The target is the self-incompatibility protein S1-like from Cornus florida.

Target sequence: MNELLLVESIVIARVQVLMINDIPDLTPVTFHCQSQGRDLGVRNVPTNGPVEWYMDIYNTKNEAAYCDLRYRDLHGSLDIYETKRDYRTGRCRNNQCLWSVRKDGLYLYNKKADIYEFQFGWEVNQ

Starting minibinder sequence: MSPEDIAAIARLIREGLNHLVEPADTLDEQIFSTEVALIQMRKLKRVLEEALREQPNEDLREQLEEVEREIERLQRRLERLIAEEERQ

Computed backbone of the complex, before any changes:
């Protein structure tokens, strides 16, 4: 007889992830993101353009989303979202994670303070 | 970059911003998506206005008209959503 307790996976939150190309020139930023194991595809996003998706957060999992970004000779690879870092600490307030992609790096919106906070600097492709 | 290229890029941006607001479910999601779309649409308007000042172009004018309509629509939407939030 199988004596394993079945833990029912329950969605405990829906997280809105939004990334905006805020670099003020017309050169696009390439976004290649994977969210909860799903490849979201390659997006070449012009200035002011968005990349957006939603994540269902479960009581039984540590969810993550990862992005590779490229702009000219610069690149960035980072976890855009992770349950332990972002959900449990409240870093993406109201389950809304707004990223601003800028010429000097990536910023995360702090809604309580109404400011963007620097998170990641670009790396030069050598 | 030609005026036609700028107009084509503007169309893609406008369509992306409109798509941003459509999947939102909760009132908080709808307000947030609308606020971001409105901010970015106003930036796009400024880009199109500058391009038109440099070179009059029918494709740019068409995109500017579309962006202006979308700003008005998004502003009215935001006002309705905030009013709904205040009633809760």
């Amino acid at each position: 007889m199988n004596e394993l307790l079945l833990v029912e996976s329950i969605v405990i939150a829906r997280v809105q992830v939004l990334m905006i190309n805020d670099i003020p020139d017309l050169t696009p930023v390439t976004f290649h993101c994977q969210s909860q194991g799903r490849d979201l595809g390659v997006r070449n996003v012009p200035t002011n353009g968005p990349v957006e998706w939603y994540m269902d957060i479960y009581n039984t999992k540590n969810e993550a989303a990862y992005c590779d970004l490229r702009y000219r000779d610069l690149h960035g690879s980072l976890d855009i979202y992770e349950t332990k870092r972002d959900y449990r600490t409240g870093r993406c307030r109201n389950n809304q994670c707004l990223w601003s992609v800028r010429k000097d790096g990536l910023y995360l919106y702090n809604k309580k303070a109404d400011i963007y906070e620097f998170q990641f600097g670009w790396e030069v492709n050598q | 970059m030609s005026p036609e290229d700028i107009a084509a890029i503007a169309r893609l941006i406008r369509e992306g911003l409109n798509h941003l607001v459509e999947p939102a479910d909760t009132l908080d999601e709808q307000i947030f998506s609308t606020e971001v779309a409105l901010i970015q649409m106003r930036k796009l308007k400024r880009v199109l206005e500058e391009a038109l000042r440099e070179q009059p172009n029918e494709d740019l004018r068409e995109q500017l008209e579309e962006v202006e309509r979308e700003i008005e629509r998004l502003q009215r939407r935001l006002e309705r959503l905030i009013a709904e939030e205040e009633r809760q």

All structures and binding effects here come from computation and, however plausible, have not been measured.

Q: What happens when the starting binder takes D28E and E29R, both in helix 2?

A: Predicted binding is much weaker, and the start remains the running best. Binder Asp28 had a backbone hydrogen bond to target Gln96, while Glu29 paired with target Arg14 and rested against Tyr54. The new design has no reliable placement. Arginine facing arginine could cause repulsion, but the two mutations cannot be judged separately.

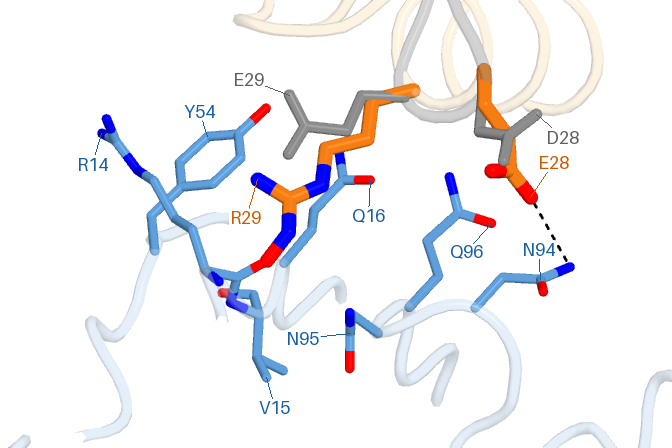
D28E and E29R near target Arg14, Tyr54 and Gln96, with old side chains gray, new ones orange and target residues blue. Throughout, dashed lines are the polar contacts of just the one model drawn; some don't hold up in repeat predictions, and the text doesn't count them.

Q: How does V47I, in binder helix 2, compare?

A: It is predicted to strengthen binding and becomes the running best. Neither side chain touches the target consistently here, but binder Gln40 gains contact with target Asn48, including a backbone hydrogen bond. The larger isoleucine may help indirectly by adjusting how the helix sits.

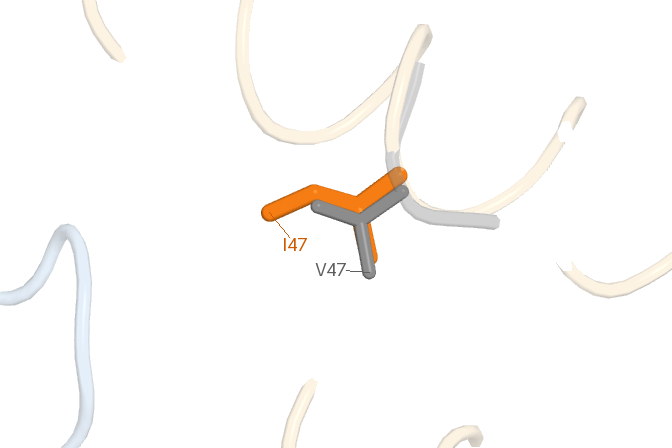
V47I, with no target residue close enough to be drawn.

Q: What does E29Q do to the running best?

A: The design comes out behind in the prediction and is dropped. Binder Gln29 still meets target Tyr54 and hydrogen-bonds to the backbone of Arg14, but the salt bridge is gone, as are binder Pro23's contacts with both residues. Glutamine is about the size of glutamate, so the negative charge seems to matter.

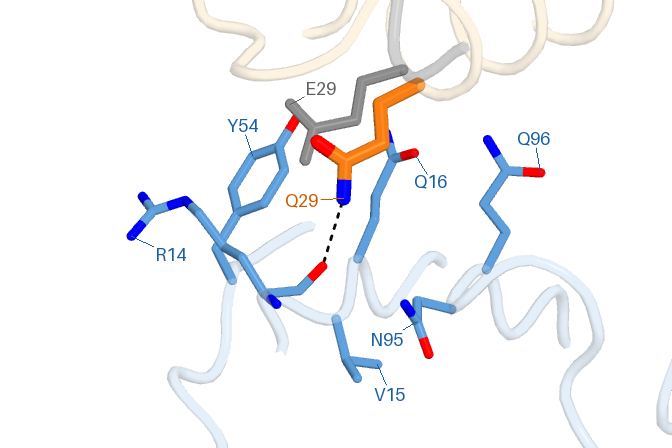
E29Q near target Arg14, Gln16 and Tyr54.

Q: How do E29K and Q40N, both in binder helix 2, fare together?

A: This is expected to be a much weaker binder and is not kept. Its position on the target is uncertain. Lysine reverses the charge facing target Arg14, and asparagine shortens a side chain that reached target Ile20 and Asn48. Either could contribute.

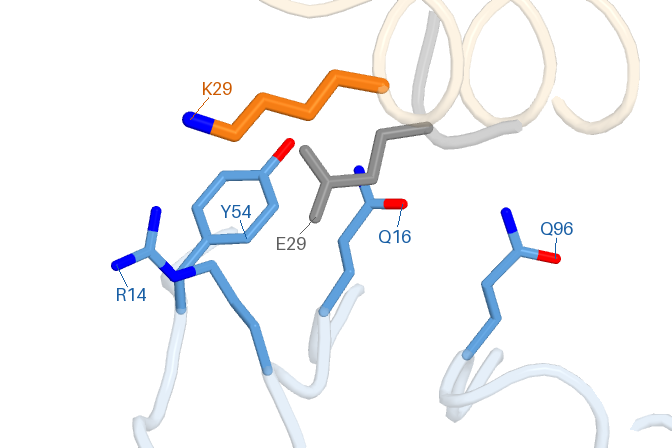
E29K near target Arg14, Gln16, Tyr54 and Gln96.

Q: What is the effect of P23I in binder helix 1?

A: Predicted binding is much stronger, making this the running best, with V47I retained. Binder Pro23 touched target Tyr54 and made a backbone hydrogen bond to Arg14. Ile23 gives up that bond and lies against target Glu52 and Tyr54. The gain could come from this nonpolar contact or from freeing the backbone of proline's rigid ring.

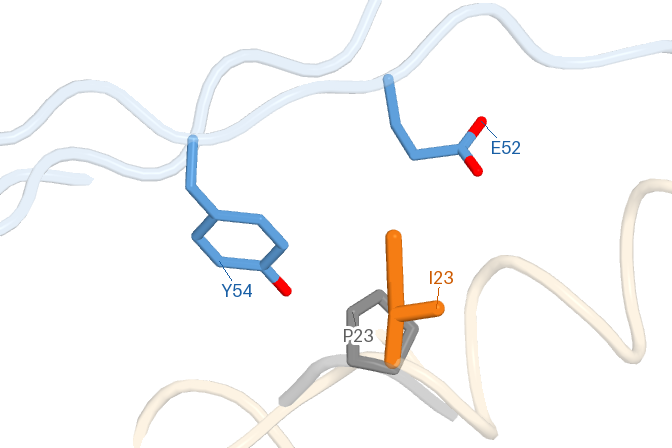
P23I beside target Glu52 and Tyr54.

Q: What does the binder mutation E29K do on its own?

A: It is predicted to weaken binding greatly and is discarded. Binder Lys29 hydrogen-bonds to the backbone of target Arg14 and touches Gln16, Tyr54 and Gln96, but cannot form the salt bridge. Binder Asp25 pairs with Arg14 instead, apparently without making up for a positive charge placed beside the arginine.

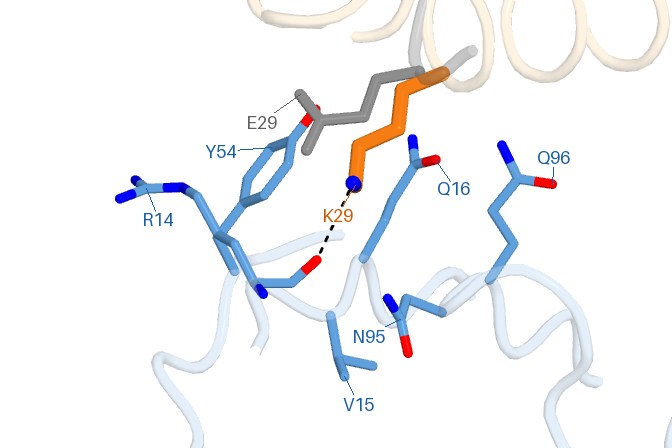
E29K among target Arg14, Gln16, Tyr54 and Gln96.

Q: How does a design with I9V and I23A, both in binder helix 1, perform?

A: Predicted binding is about the same, so the running best stands. Binder Val9 only grazes target Pro46, which Ile9 rested against, and Ala23 hardly reaches target Glu52 and Tyr54. Tolerance of both suggests that P23I helped more by removing proline than by adding bulk.

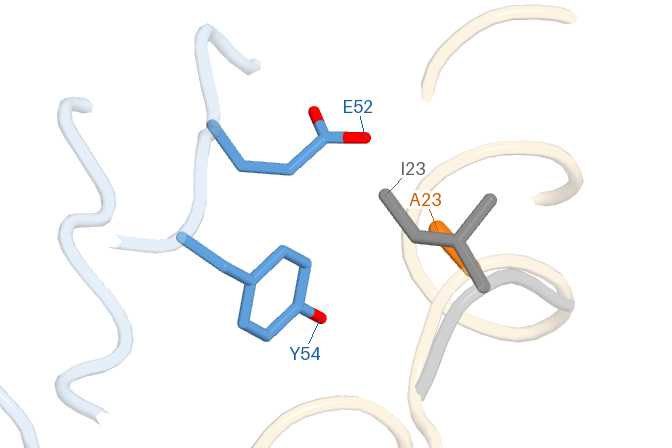
I23A beside target Glu52 and Tyr54.

Q: What about I23N at the same binder position?

A: The mutation is predicted to be harmless, but offers no gain and is not adopted. Binder Asn23 replaces isoleucine's contacts with target Glu52 and Tyr54 by a hydrogen bond to Glu52. A polar residue serving equally well again points to proline as the earlier limitation.

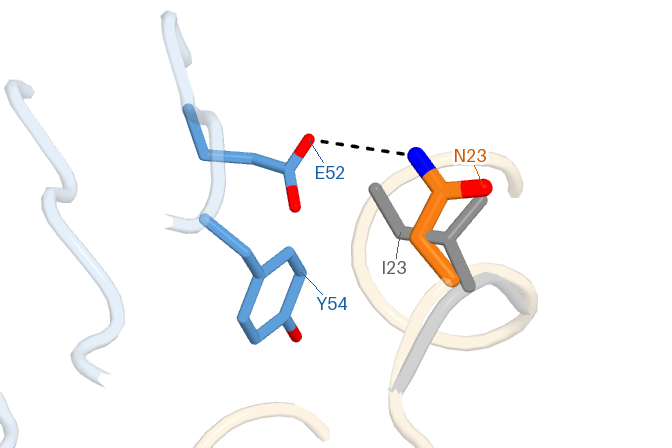
I23N beside target Glu52 and Tyr54.

Q: What follows from I13V in binder helix 1 with F32N in helix 2?

A: The pair comes out ahead in the prediction and joins V47I and P23I in the running best. Binder Val13 keeps isoleucine's contacts with target Pro46 and Asn48. Phe32 lay against target Gln96 and Leu98, whereas Asn32 keeps Gln96 and hydrogen-bonds to the backbone of target Asn94.

Binder Val36 now reaches Leu98, and Gln40 bonds to target Asp22, though Asp28 loses its bond to Gln96. An amide may suit the polar surface around Asn94 and Gln96 better than a ring, but neither mutation can be credited alone.

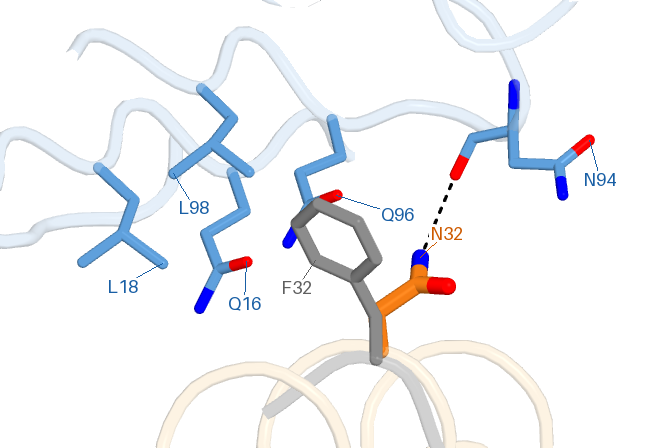
F32N near target Asn94, Gln96 and Leu98.

Q: How does A24V, in the loop after binder helix 1, turn out?

A: It is predicted to be very harmful, and alanine stays. Binder Ala24 only brushed target Tyr54, and Val24 adds just faint contact with target Gln16 and Gln96. Meanwhile, binder Glu29 loses its salt bridge to target Arg14, Ser33 its hydrogen bond to Gln16, and Asn32 trades Asn94 for other partners. The branched side chain probably shifts the loop and the adjoining helix.

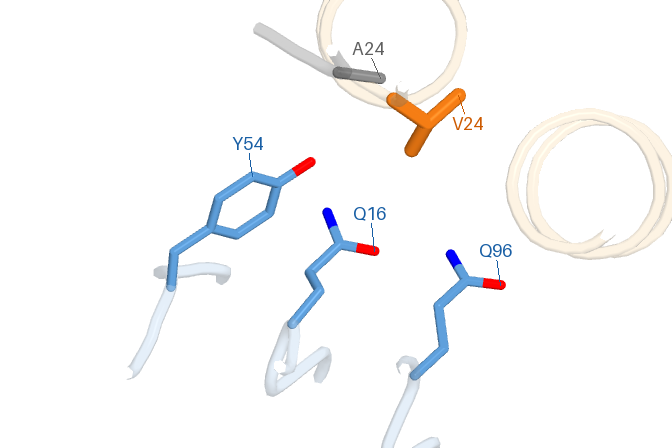
A24V near target Gln16, Tyr54 and Gln96.

Q: What is the result of L17G in binder helix 1 with K43T in helix 2?

A: Predicted binding is far weaker, and neither mutation is kept. No dependable bound arrangement emerges. Glycine removes the side chain that covered target Pro50 and may loosen the helix, while threonine cannot supply lysine's salt bridge to target Asp22. Their shares of the loss are unknown.

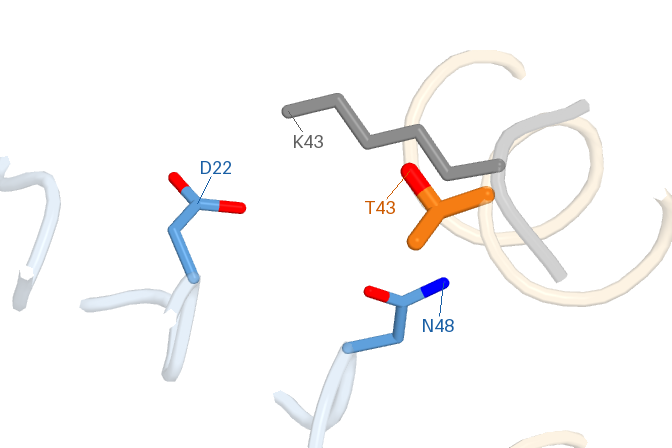
K43T near target Asp22 and Asn48, with the variant laid onto the earlier design's pose.

Q: How does the binder respond to I9F and E29W?

A: The design falls far behind in the prediction and is set aside. Binder Phe9 meets target Pro28 and Pro46, and Trp29 spreads over target Arg14, Val15, Gln16, Tyr54 and Gln96. Yet position 29 loses its salt bridge, and binder His19, Asn32 and Ser33 lose hydrogen bonds to target Glu52, Asn94 and Gln16, respectively. Added surface seems a poor trade for these polar links, though either ring could be responsible.

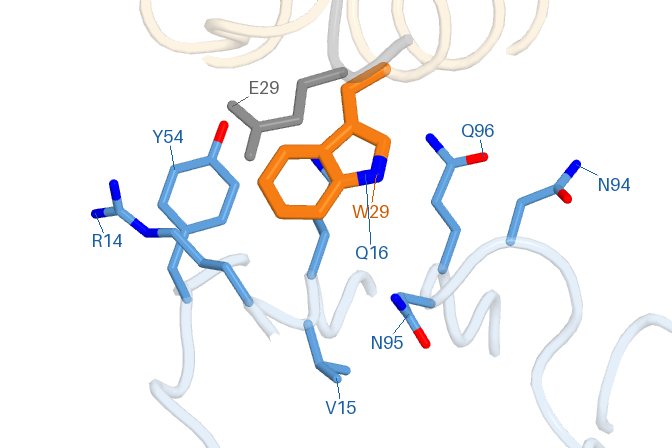
E29W near target Arg14, Val15, Gln16, Tyr54 and Gln96.

Q: What about E29F with Q40L in binder helix 2?

A: This is expected to be a weaker binder, leaving the running best unchanged. Binder Phe29 touches target Arg14, Tyr54 and their neighbors but offers no charge. Leu40 keeps contact with target Ile20 and the backbone bond to Asn48, while losing glutamine's side-chain hydrogen bonds to target Asp22 and Asn48. Both mutations remove polar pairings, so either may be costly.

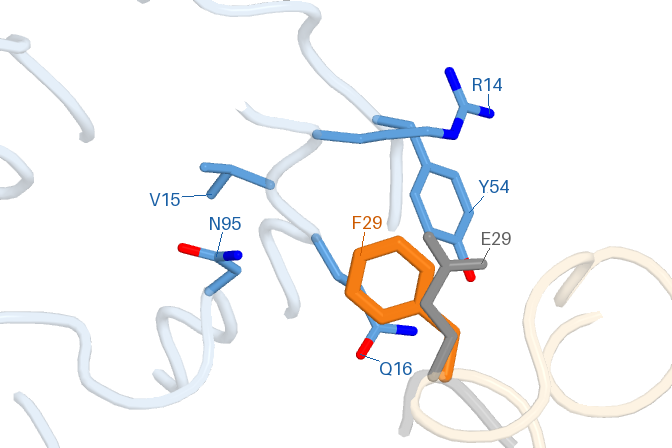
E29F near target Arg14, Gln16, Tyr54 and Asn95.

Q: What does L12I do in binder helix 1?

A: It leaves predicted binding essentially unchanged and is not carried forward. Binder Ile12 sits more fully against target Pro46 than leucine did, but this peripheral contact seems to add little.

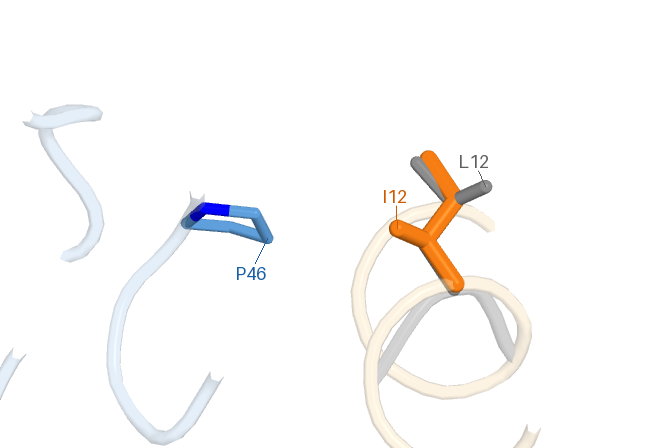
L12I beside target Pro46.

Q: How does V13Y, the next position along the binder, fare?

A: It is predicted to weaken binding sharply, so valine remains. Binder Val13 fitted against target Pro46 and Asn48, whereas the tyrosine design cannot be placed with any certainty. Since isoleucine also fitted here, the site probably takes a compact branched side chain but lacks room for a large ring.

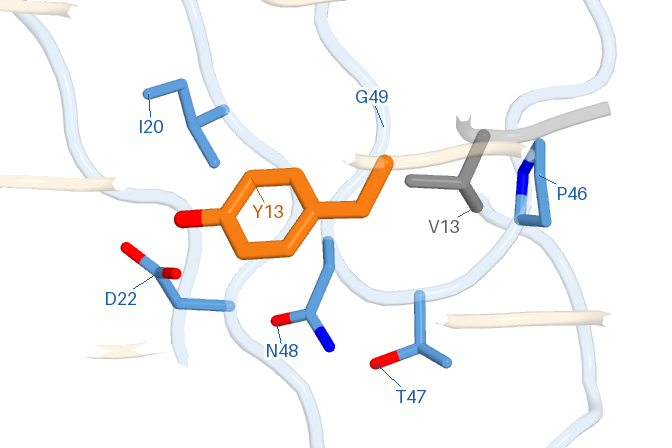
V13Y near target Ile20, Pro46, Thr47 and Asn48.

Q: What is the effect of I9A in binder helix 1?

A: The design comes out level in the prediction, and the running best keeps Ile9. That residue only skimmed target Leu26 and Pro46, and Ala9 still contacts Pro46. As with the earlier valine, side-chain bulk appears unnecessary here.

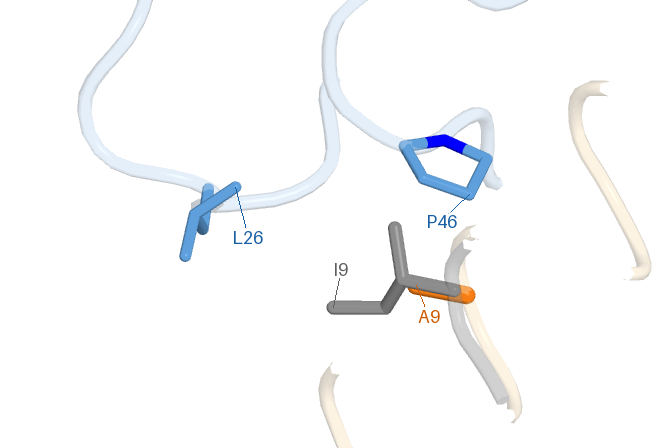
I9A near target Leu26 and Pro46.

Q: What happens when the binder takes V13A and Q40I together?

A: Predicted binding is much weaker, and both are dropped. Binder Ala13 loses target Pro46 and scarcely reaches Asn48. Ile40 touches target Ile20 and Pro50 but cannot make glutamine's side-chain bonds to Asp22 and Asn48. Binder Leu17 also leaves Pro50, and Val36 leaves Ile20. An underfilled site, lost hydrogen bonds or both could explain the result.

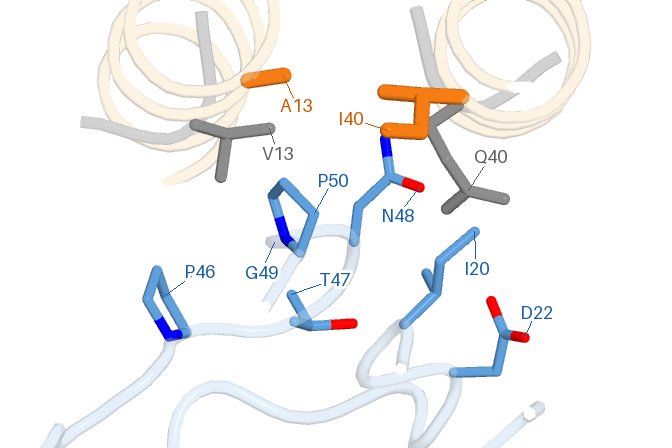
Q40I and V13A near target Ile20, Asp22, Pro46, Asn48 and Pro50.

Q: How does I23V compare in binder helix 1?

A: It makes no real difference to predicted binding, and isoleucine is retained. Binder Val23 has only light contact with target Glu52 and Tyr54, where Ile23 sat closely. Like alanine and asparagine, it suggests that the position is permissive once proline is gone.

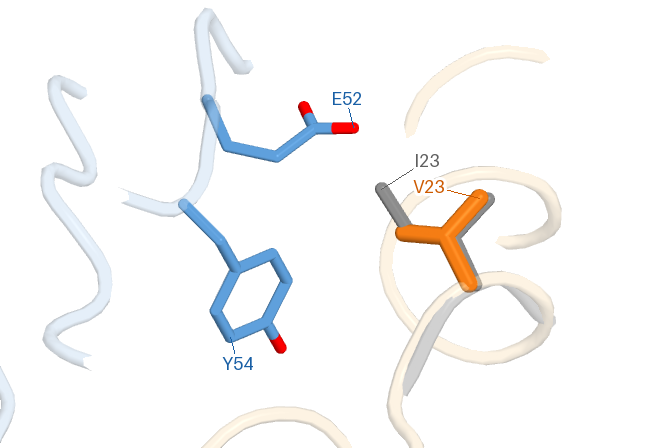
I23V beside target Glu52 and Tyr54.

Q: What does L20A do in binder helix 1?

A: It is predicted to be very harmful and is not kept. Binder Leu20 lay against target Leu18 and Glu52, while Ala20 makes only glancing contact with target Gln16 and Leu18. Binder Glu29 also loses target Arg14 and Tyr54, and Asn32 loses its bond to Asn94. Leucine likely provides a hydrophobic anchor that keeps these polar groups aligned.

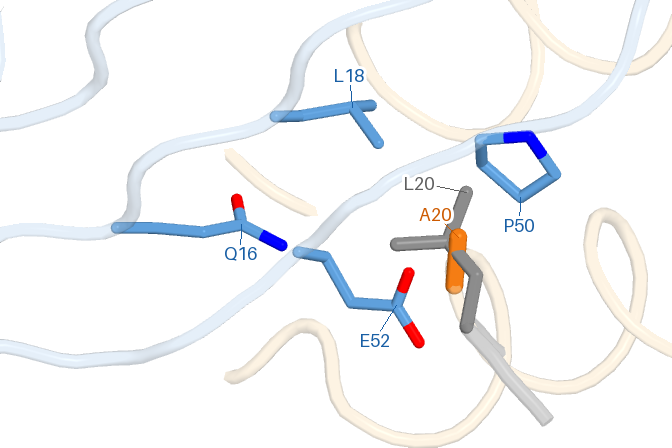
L20A near target Gln16, Leu18, Pro50 and Glu52.

The best design overall carries I13V, P23I, F32N and V47I. It is expected to be a much stronger binder than the start, and its interface is modelled with confidence, with binder Ile47 now touching target Leu26.

Final sequence: MSPEDIAAIARLVREGLNHLVEIADTLDEQINSTEVALIQMRKLKRILEEALREQPNEDLREQLEEVEREIERLQRRLERLIAEEERQ

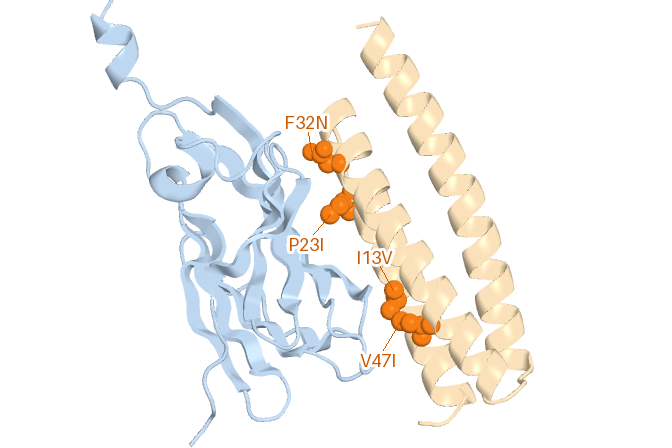
The final complex, with the target pale blue, the binder pale orange and side chains that differ from the start as orange spheres.

For this target, the predictions favor a hydrophobic center bordered by matched polar groups. Single mutations give the clearest support for binder Leu20 against target Leu18 and for negatively charged Glu29 facing target Arg14. They also favor a small residue at binder position 24, isoleucine over valine at 47, and replacing proline at 23, where several side chains serve about equally.

The predictions also favor a compact branched residue at binder position 13, against target Pro46 and Asn48. Evidence from paired mutations supports binder Leu17 on target Pro50, Asn32 at target Asn94, Gln40 bonding to target Asp22 and Asn48, and Lys43 pairing with Asp22. Binder Ser33 and Val36 meet target Gln16 and the Leu18, Ile20 and Leu98 patch, respectively, but were never varied. Positions 9 and 12 tolerate modest aliphatic swaps. The changes to avoid, by these predictions, are removing or reversing the charge at 29, trimming Leu20, enlarging Ala24, putting a large ring at 13 and restoring proline at 23.